Biochemist: How does a helical minibinder grip strands that mix exposed aromatic rings with threonines and lysines, and so offer both greasy and polar surface? The target is a YD repeat-containing protein from an unclassified Prevotella, possibly just one domain.

Target: MRKVVFSILLLMSLSANAQQRQISYVETSSSGSWYHVYDTNGKKITTLAQQSVGELIGWSAEIIVTKSGSWYKILDPQGKTLKTMSEQTLGTVISVSGNTFTSRSGNWISIYDKTGRKISSRPAN

Starting binder: MSEEEMQAYFDEFNEMMIEYMERAEAAGRGGPQTPEEEAEEDREFDRMFAAFLAKMEARARRAQ

Co-folded model of the target and the binder:
Amino acid sequence: MRKVVFSILLLMSLSANAQQRQISYVETSSSGSWYHVYDTNGKKITTLAQQSVGELIGWSAEIIVTKSGSWYKILDPQGKTLKTMSEQTLGTVISVSGNTFTSRSGNWISIYDKTGRKISSRPAN
Amino acid sequence: MSEEEMQAYFDEFNEMMIEYMERAEAAGRGGPQTPEEEAEEDREFDRMFAAFLAKMEARARRAQ
């Protein structure tokens, strides 16, 4: 019983670590048409079309935020869209950190999680 | 075409890119690249995107 539980926990730990990819940096191609997303081993995770996702607003180890027209997109490191949110809802995204991003709309500053849920807000002054 | 419909088409292309990169990784082609290899790959991506745009335009014409 105890030996089997130890082996299962070890296997689950190794599997979880092997599946997690984190962004080390995002680089715009020389033409400007592509964003190359690299992991912490220097390996390319994905490439995003600028025409598809729009302007690169910011990124963290966990998420990428872009804006095309009036729409923000929150992407995971593989480039999968986690959430699309309107500029009317968010205002201006001013920072991206960890699994959250921060926006300013009028006199309010709000922090959202990567699924677009508002987790805090406060007056700007 | 509405901005929402256009974004849905571009999300489709993004999903195609995810699948492409996953297949490249499985085939052992996801490792470090020289600048020339990266430029060649970007030219291939340009061709893929152009083909996707043609497909998107054809679907839009049929929906009219």
């Amino acid at each position: 019983m105890r030996k089997v539980v130890f082996s299962i926990l070890l296997l689950m730990s190794l599997s979880a670590n092997a599946q997690q990819r984190q962004i080390s940096y995002v680089e715009t191609s020389s033409s400007g048409s592509w964003y190359h997303v690299y992991d912490t081993n220097g390996k390319k995770i994905t490439t995003l079309a600028q025409q598809s996702v729009g302007e690169l607003i910011g990124w963290s180890a966990e998420i990428i935020v872009t804006k095309s027209g009036s729409w923000y997109k929150i992407l995971d490191p593989q480039g999968k869209t986690l959430k699309t949110m309107s500029e009317q809802t968010l205002g201006t995204v001013i920072s991206v950190s960890g699994n959250t991003f921060t926006s300013r709309s009028g006199n309010w500053i709000s922090i959202y999680d990567k699924t677009g849920r508002k987790i805090s807000s406060r007056p700007a002054n | 075409m509405s901005e929402e419909e256009m974004q849905a088409y571009f999300d489709e292309f993004n999903e195609m890119m995810i699948e492409y990169m996953e297949r490249a990784e499985a085939a052992g082609r996801g490792g470090p690249q020289t600048p020339e290899e990266e430029a060649e790959e970007d030219r291939e991506f340009d061709r893929m995107f152009a083909a996707f745009l043609a497909k998107m335009e054809a679907r839009a014409r049929r929906a009219q």

Structural biologist: It must cover the rings while satisfying nearby polar groups. Every structure and binding effect here comes from computation rather than experiment. Edited residues are the binder's, and their partners the target's. Each step is compared with the incumbent, the best design so far.

Biochemist: What about E3→T with F13→M, in the first helix?

Structural biologist: E3 hydrogen-bonds to S70 and rests on W71; F13 lies against W34 and A49. Predicted affinity is far lower. No reliable pose emerges, but lost reach and lost aromatic surface are plausible causes.

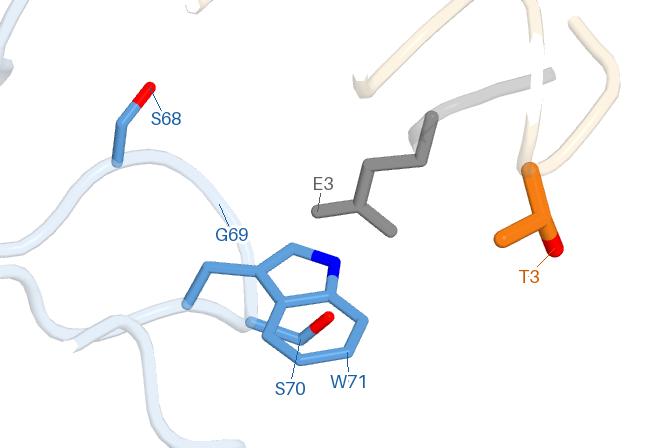
E3→T overlaid on the earlier pose near S70 and W71, with the old side chain gray, the new orange and target residues blue. Dashes in these pictures mark polar contacts in a single prediction; the text goes by what most predictions agree on, which may be fewer bonds.

Biochemist: N14→P, I18→A and D42→E?

Structural biologist: N14 hydrogen-bonds to G79's backbone, and I18 covers G79 and K80. D42, in the second helix, contacts W34 and hydrogen-bonds to H36. The trio underperforms badly in silico. Its placement is uncertain; proline may disrupt the first helix.

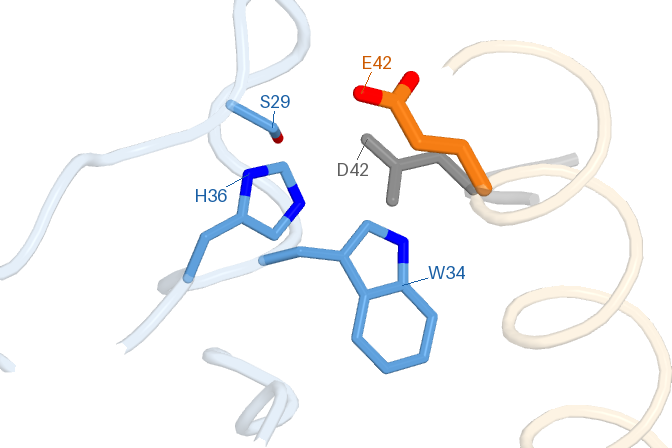
D42→E overlaid on the earlier pose near W34 and H36.

Biochemist: E3→K, E38→D and E41→V?

Structural biologist: E3 holds S70. In the second helix, E38 hydrogen-bonds to H36 and Y38, and both it and E41 form salt bridges with K44. The modelled interface deteriorates sharply. With no dependable pose, I can only suspect weakened pairing with K44.

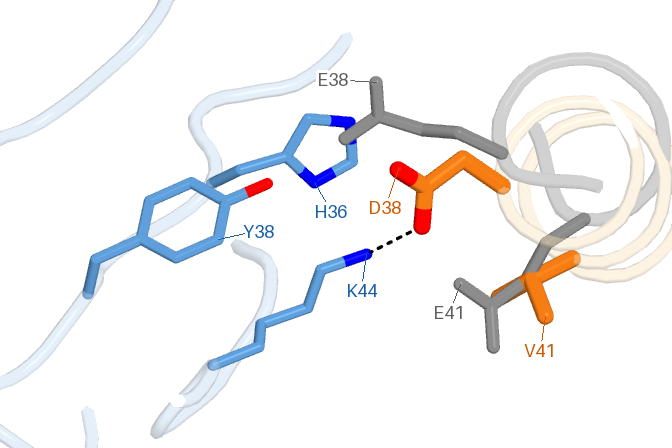
E38→D and E41→V beside target H36, Y38 and K44.

Biochemist: Q7→E and F49→P?

Structural biologist: Q7 hydrogen-bonds to S68 and K73; F49 sits against W34 and Q51. The pair is predicted to be very damaging. The binding mode is unresolved, though proline probably distorts the second helix.

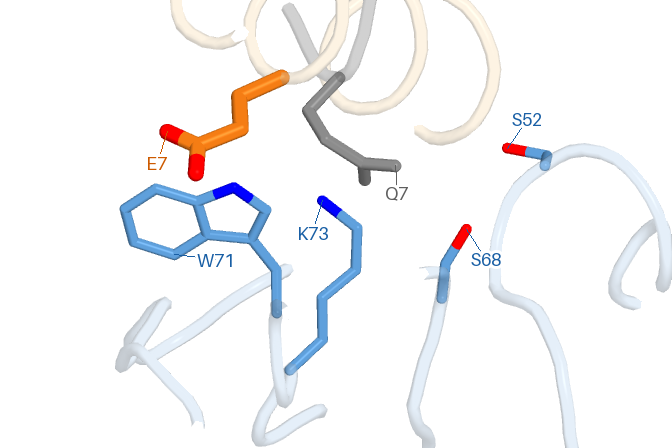
Q7→E overlaid on the earlier pose near S68 and K73.

Biochemist: E38→D and D42→E by themselves?

Structural biologist: Both original acids hydrogen-bond to H36, and E38 also holds Y38 and K44. Predicted affinity is lower. D38 only grazes K44, E42 turns to S29 and S31 while staying on W34, and binder Q33 loses K44. Changing these lengths seems to unravel the polar network.

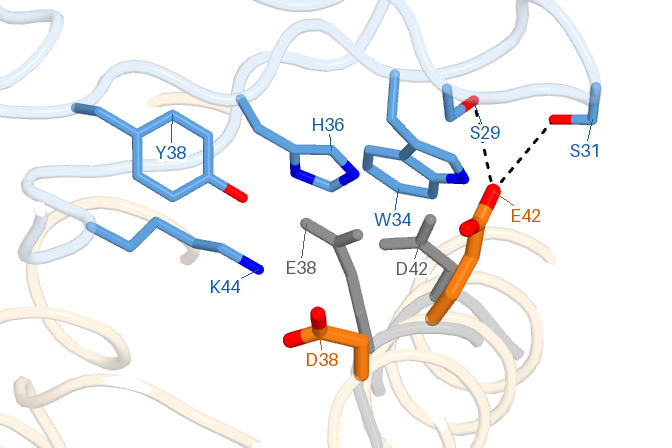
D42→E and E38→D among target S29, S31, W34, H36, Y38 and K44.

Biochemist: F10→R, E15→M and F49→L?

Structural biologist: F10 leans on S52, E15 scarcely reaches K80, and F49 covers W34 and Q51. This variant falls far short in silico. No pose is trustworthy; removing both rings may cost too much packing.

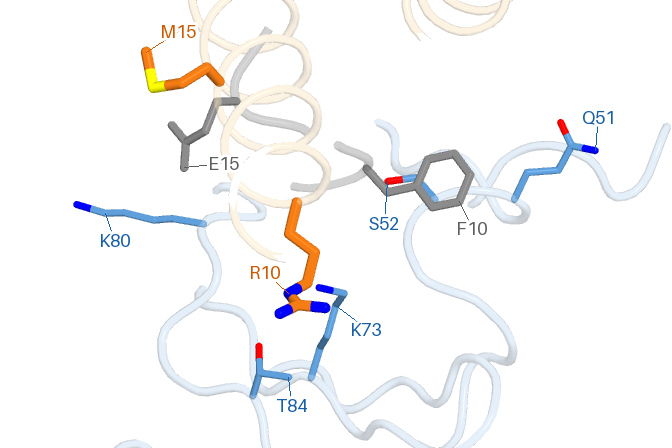
F10→R and E15→M overlaid on the earlier pose near S52, K73 and K80.

Biochemist: E25→D and E38→K?

Structural biologist: E25 pairs with K43. E38, despite its polar bonds, sits close to the target's like-charged E27. The variant outperforms in silico and becomes the incumbent. D25 keeps K43, K38 forms a salt bridge with E27, and binder G30 gains a backbone hydrogen bond with K44. Turning repulsion into attraction probably helps, though neither edit is isolated.

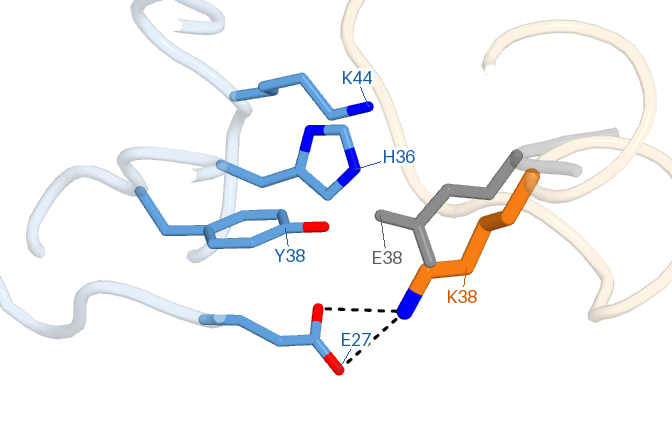
E38→K beside target E27, H36, Y38 and K44.

Biochemist: D46→F and F49→Y?

Structural biologist: In the second helix, D46 hydrogen-bonds to W34, which F49 also touches. Predicted affinity drops steeply. The pose is unreliable, but phenylalanine cannot accept that hydrogen bond and may crowd the tryptophan.

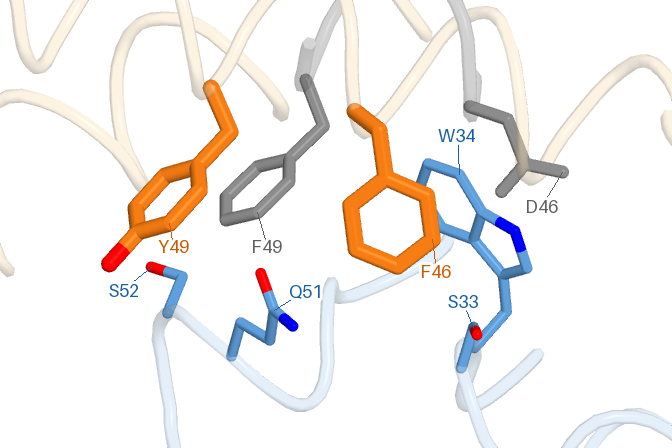
F49→Y and D46→F around target W34 and Q51.

Biochemist: D11→E and M21→Y?

Structural biologist: Along the first helix, D11 pairs with K73, and M21 rests on K44 and T46. The modelled interface improves greatly, and both edits join the incumbent. Y21 spreads across the strand from K44 to T47 and hydrogen-bonds to T47. Binder F49 picks up A49, though G30 loses its bond. E11 merely brushes T81, so I infer that tyrosine, combining a broad ring with a hydroxyl, contributes more.

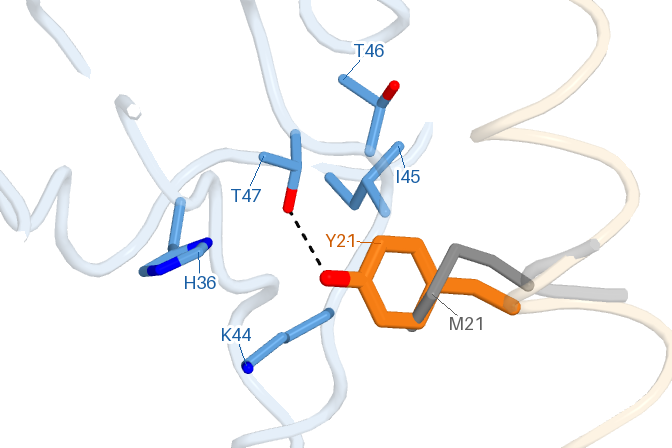
M21→Y against target K44, I45, T46 and T47, with the old binder overlaid on the new pose.

Biochemist: D25→E, K38→N and F49→M?

Structural biologist: D25 now hardly reaches R21 or K43, K38 pairs with E27, and F49 contacts W34, A49 and Q51. Predicted affinity is higher, so all three carry forward. E25 forms a salt bridge with R21, N38 hydrogen-bonds to Y38 and K44, and M49 retains W34. Binder E3 recovers S70 and W71. Neutral asparagine may supply polar bonds without repelling E27, but the credit is inseparable.

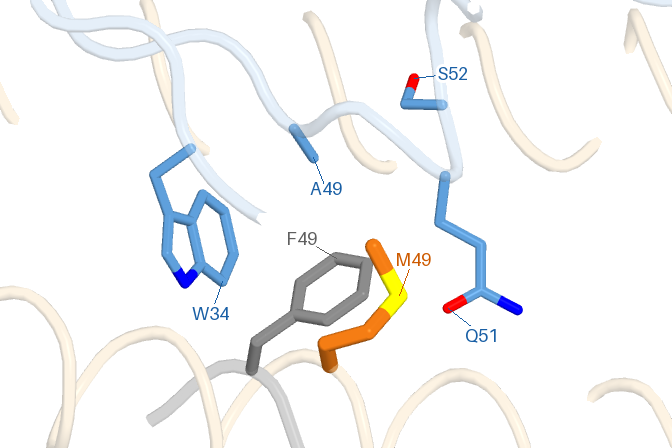
F49→M near target W34, A49 and Q51.

Biochemist: E25→D and Q33→N?

Structural biologist: E25 pairs with R21, and Q33, in the loop, hydrogen-bonds to K44. The shortening is predicted to be tolerated, with little change, and the incumbent stays. D25 engages R21 and K43, while N33 only skims Y38 and K44. Gain and loss may cancel.

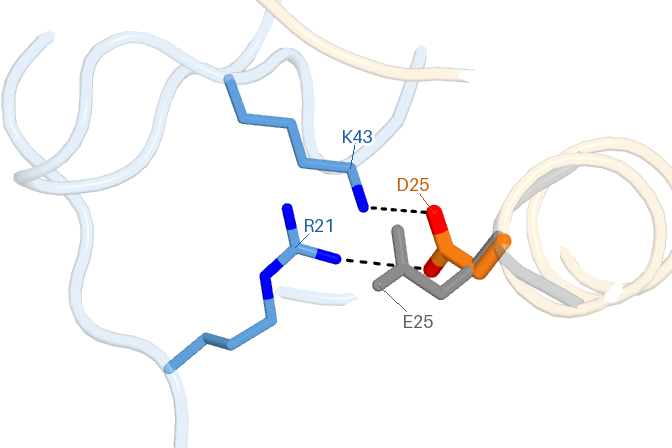
E25→D beside target R21 and K43.

Biochemist: N14→Y and E41→D?

Structural biologist: N14 bonds to G79's backbone, and E41 pairs with K44. Together they underperform severely in silico. No convincing pose results; tyrosine may be too bulky against that loop, or aspartate too short.

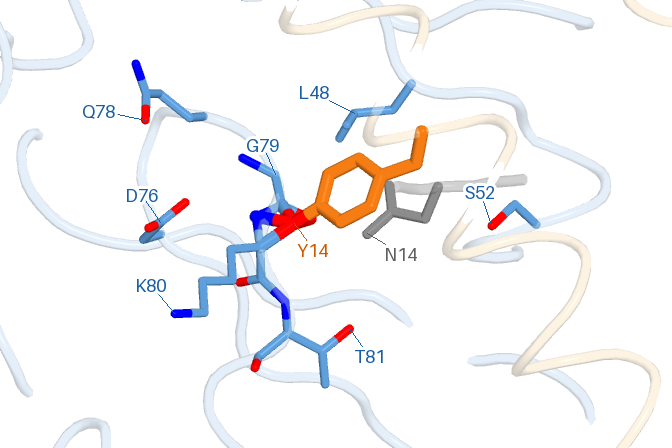
N14→Y near target Q78, G79 and K80.

Biochemist: P32→H and F45→Y?

Structural biologist: P32, in the loop, lightly touches G42; F45 covers W34 and T47. The modelled interface deteriorates. H32 contacts G42 and hydrogen-bonds to N41's backbone, Y45 keeps the same partners, and binder E3 loses its bond to S70's backbone. These contacts don't clearly explain the decline.

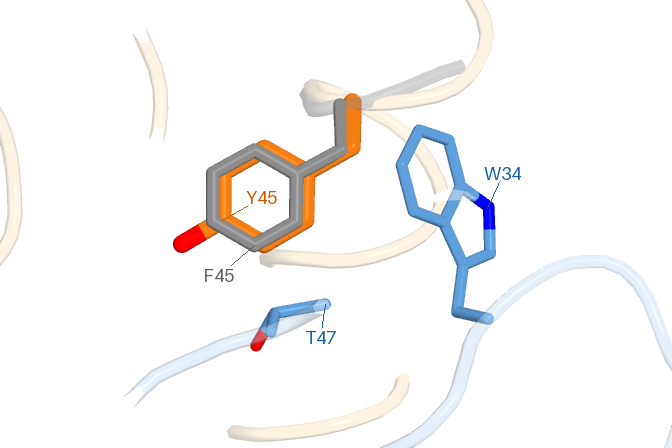
F45→Y against target W34 and T47.

Biochemist: D42→L and D46→L?

Structural biologist: These aspartates hydrogen-bond to H36 and W34, respectively. Predicted affinity is much lower. The pose is doubtful, but leucines could leave the ring nitrogens without partners.

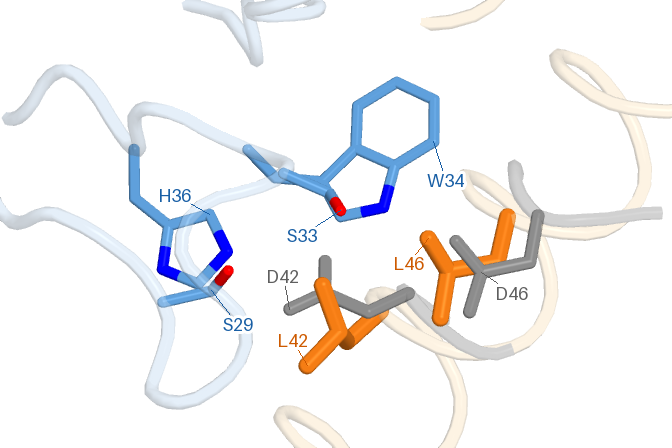
D42→L and D46→L overlaid on the earlier pose near W34 and H36.

Biochemist: G31→R, D42→E and L53→F?

Structural biologist: Loop residue G31 grazes K43, D42 holds W34 and H36, and L53, in the second helix, meets Q51. The combination is predicted to be highly damaging. R31 finds no lasting partner, while E42 and F53 keep theirs, so contacts explain little. The loop may need glycine's flexibility.

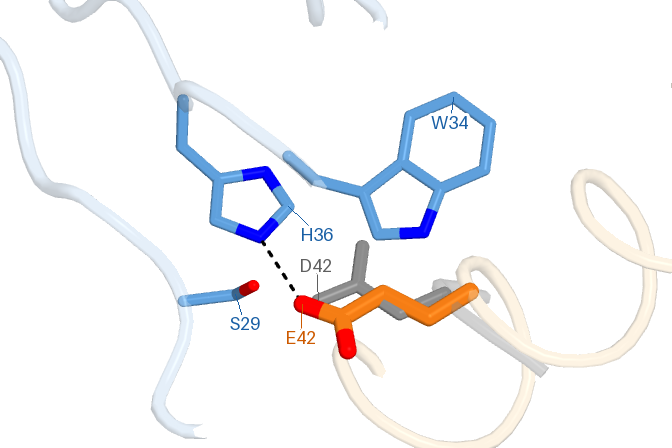
D42→E beside target W34 and H36.

Biochemist: E3→P, E11→D and L53→I?

Structural biologist: E3 holds S70 and W71, E11 now engages K73 and T81, and L53 touches Q51. Predicted affinity is about level, leaving the incumbent in place. P3 and I53 make no persistent contact, and D11 keeps K73. Binder Q7 and G30 gain hydrogen bonds to the backbones of S52 and K44, perhaps compensating.

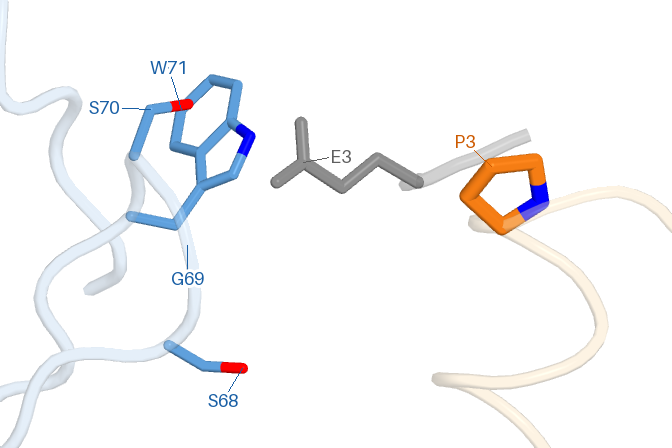
E3→P near target S70 and W71.

Biochemist: Which design comes out best, and what does this target want?

Structural biologist: The one carrying D11→E, M21→Y, E38→N and F49→M, with a confidently modelled interface and far higher predicted affinity than the start.

Final binder: MSEEEMQAYFEEFNEMMIEYYERAEAAGRGGPQTPEENAEEDREFDRMMAAFLAKMEARARRAQ

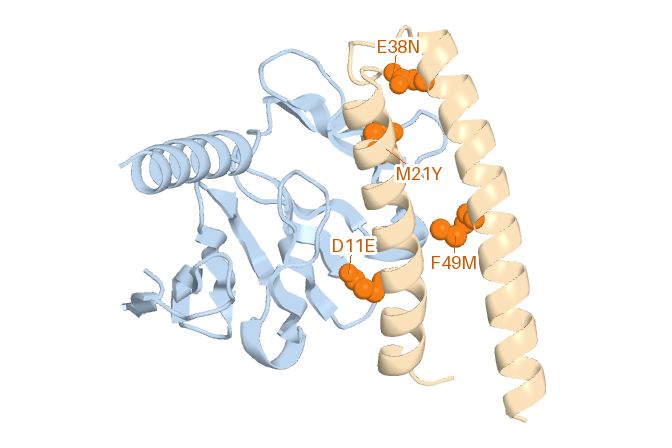
The final complex, with the target pale blue, the binder pale orange and side chains that differ from the start as orange spheres.

Structural biologist: The predictions favor tyrosine at binder position 21, lying along the target's K44 to T47 strand. They favor surrounding target W34 with the binder's hydrophobic F13, F45 and M49, while its short acids D42 and D46 hydrogen-bond to H36 and W34. Binder F10, N14 and I18 also persist, against S52 and the G79 loop.

Acids at binder positions 11, 25 and 41 suit the target's K73, R21 and K44, with either length workable at 11 and 25. Position 38 fares best in designs with asparagine or lysine, probably because target E27 is near. Binder positions 3 and 53 look more forgiving.

The predictions disfavor variants with mid-helix prolines, bulk at 14, hydrophobic replacements at 42 and 46, or glutamate at 42, although each of these appears only alongside other edits.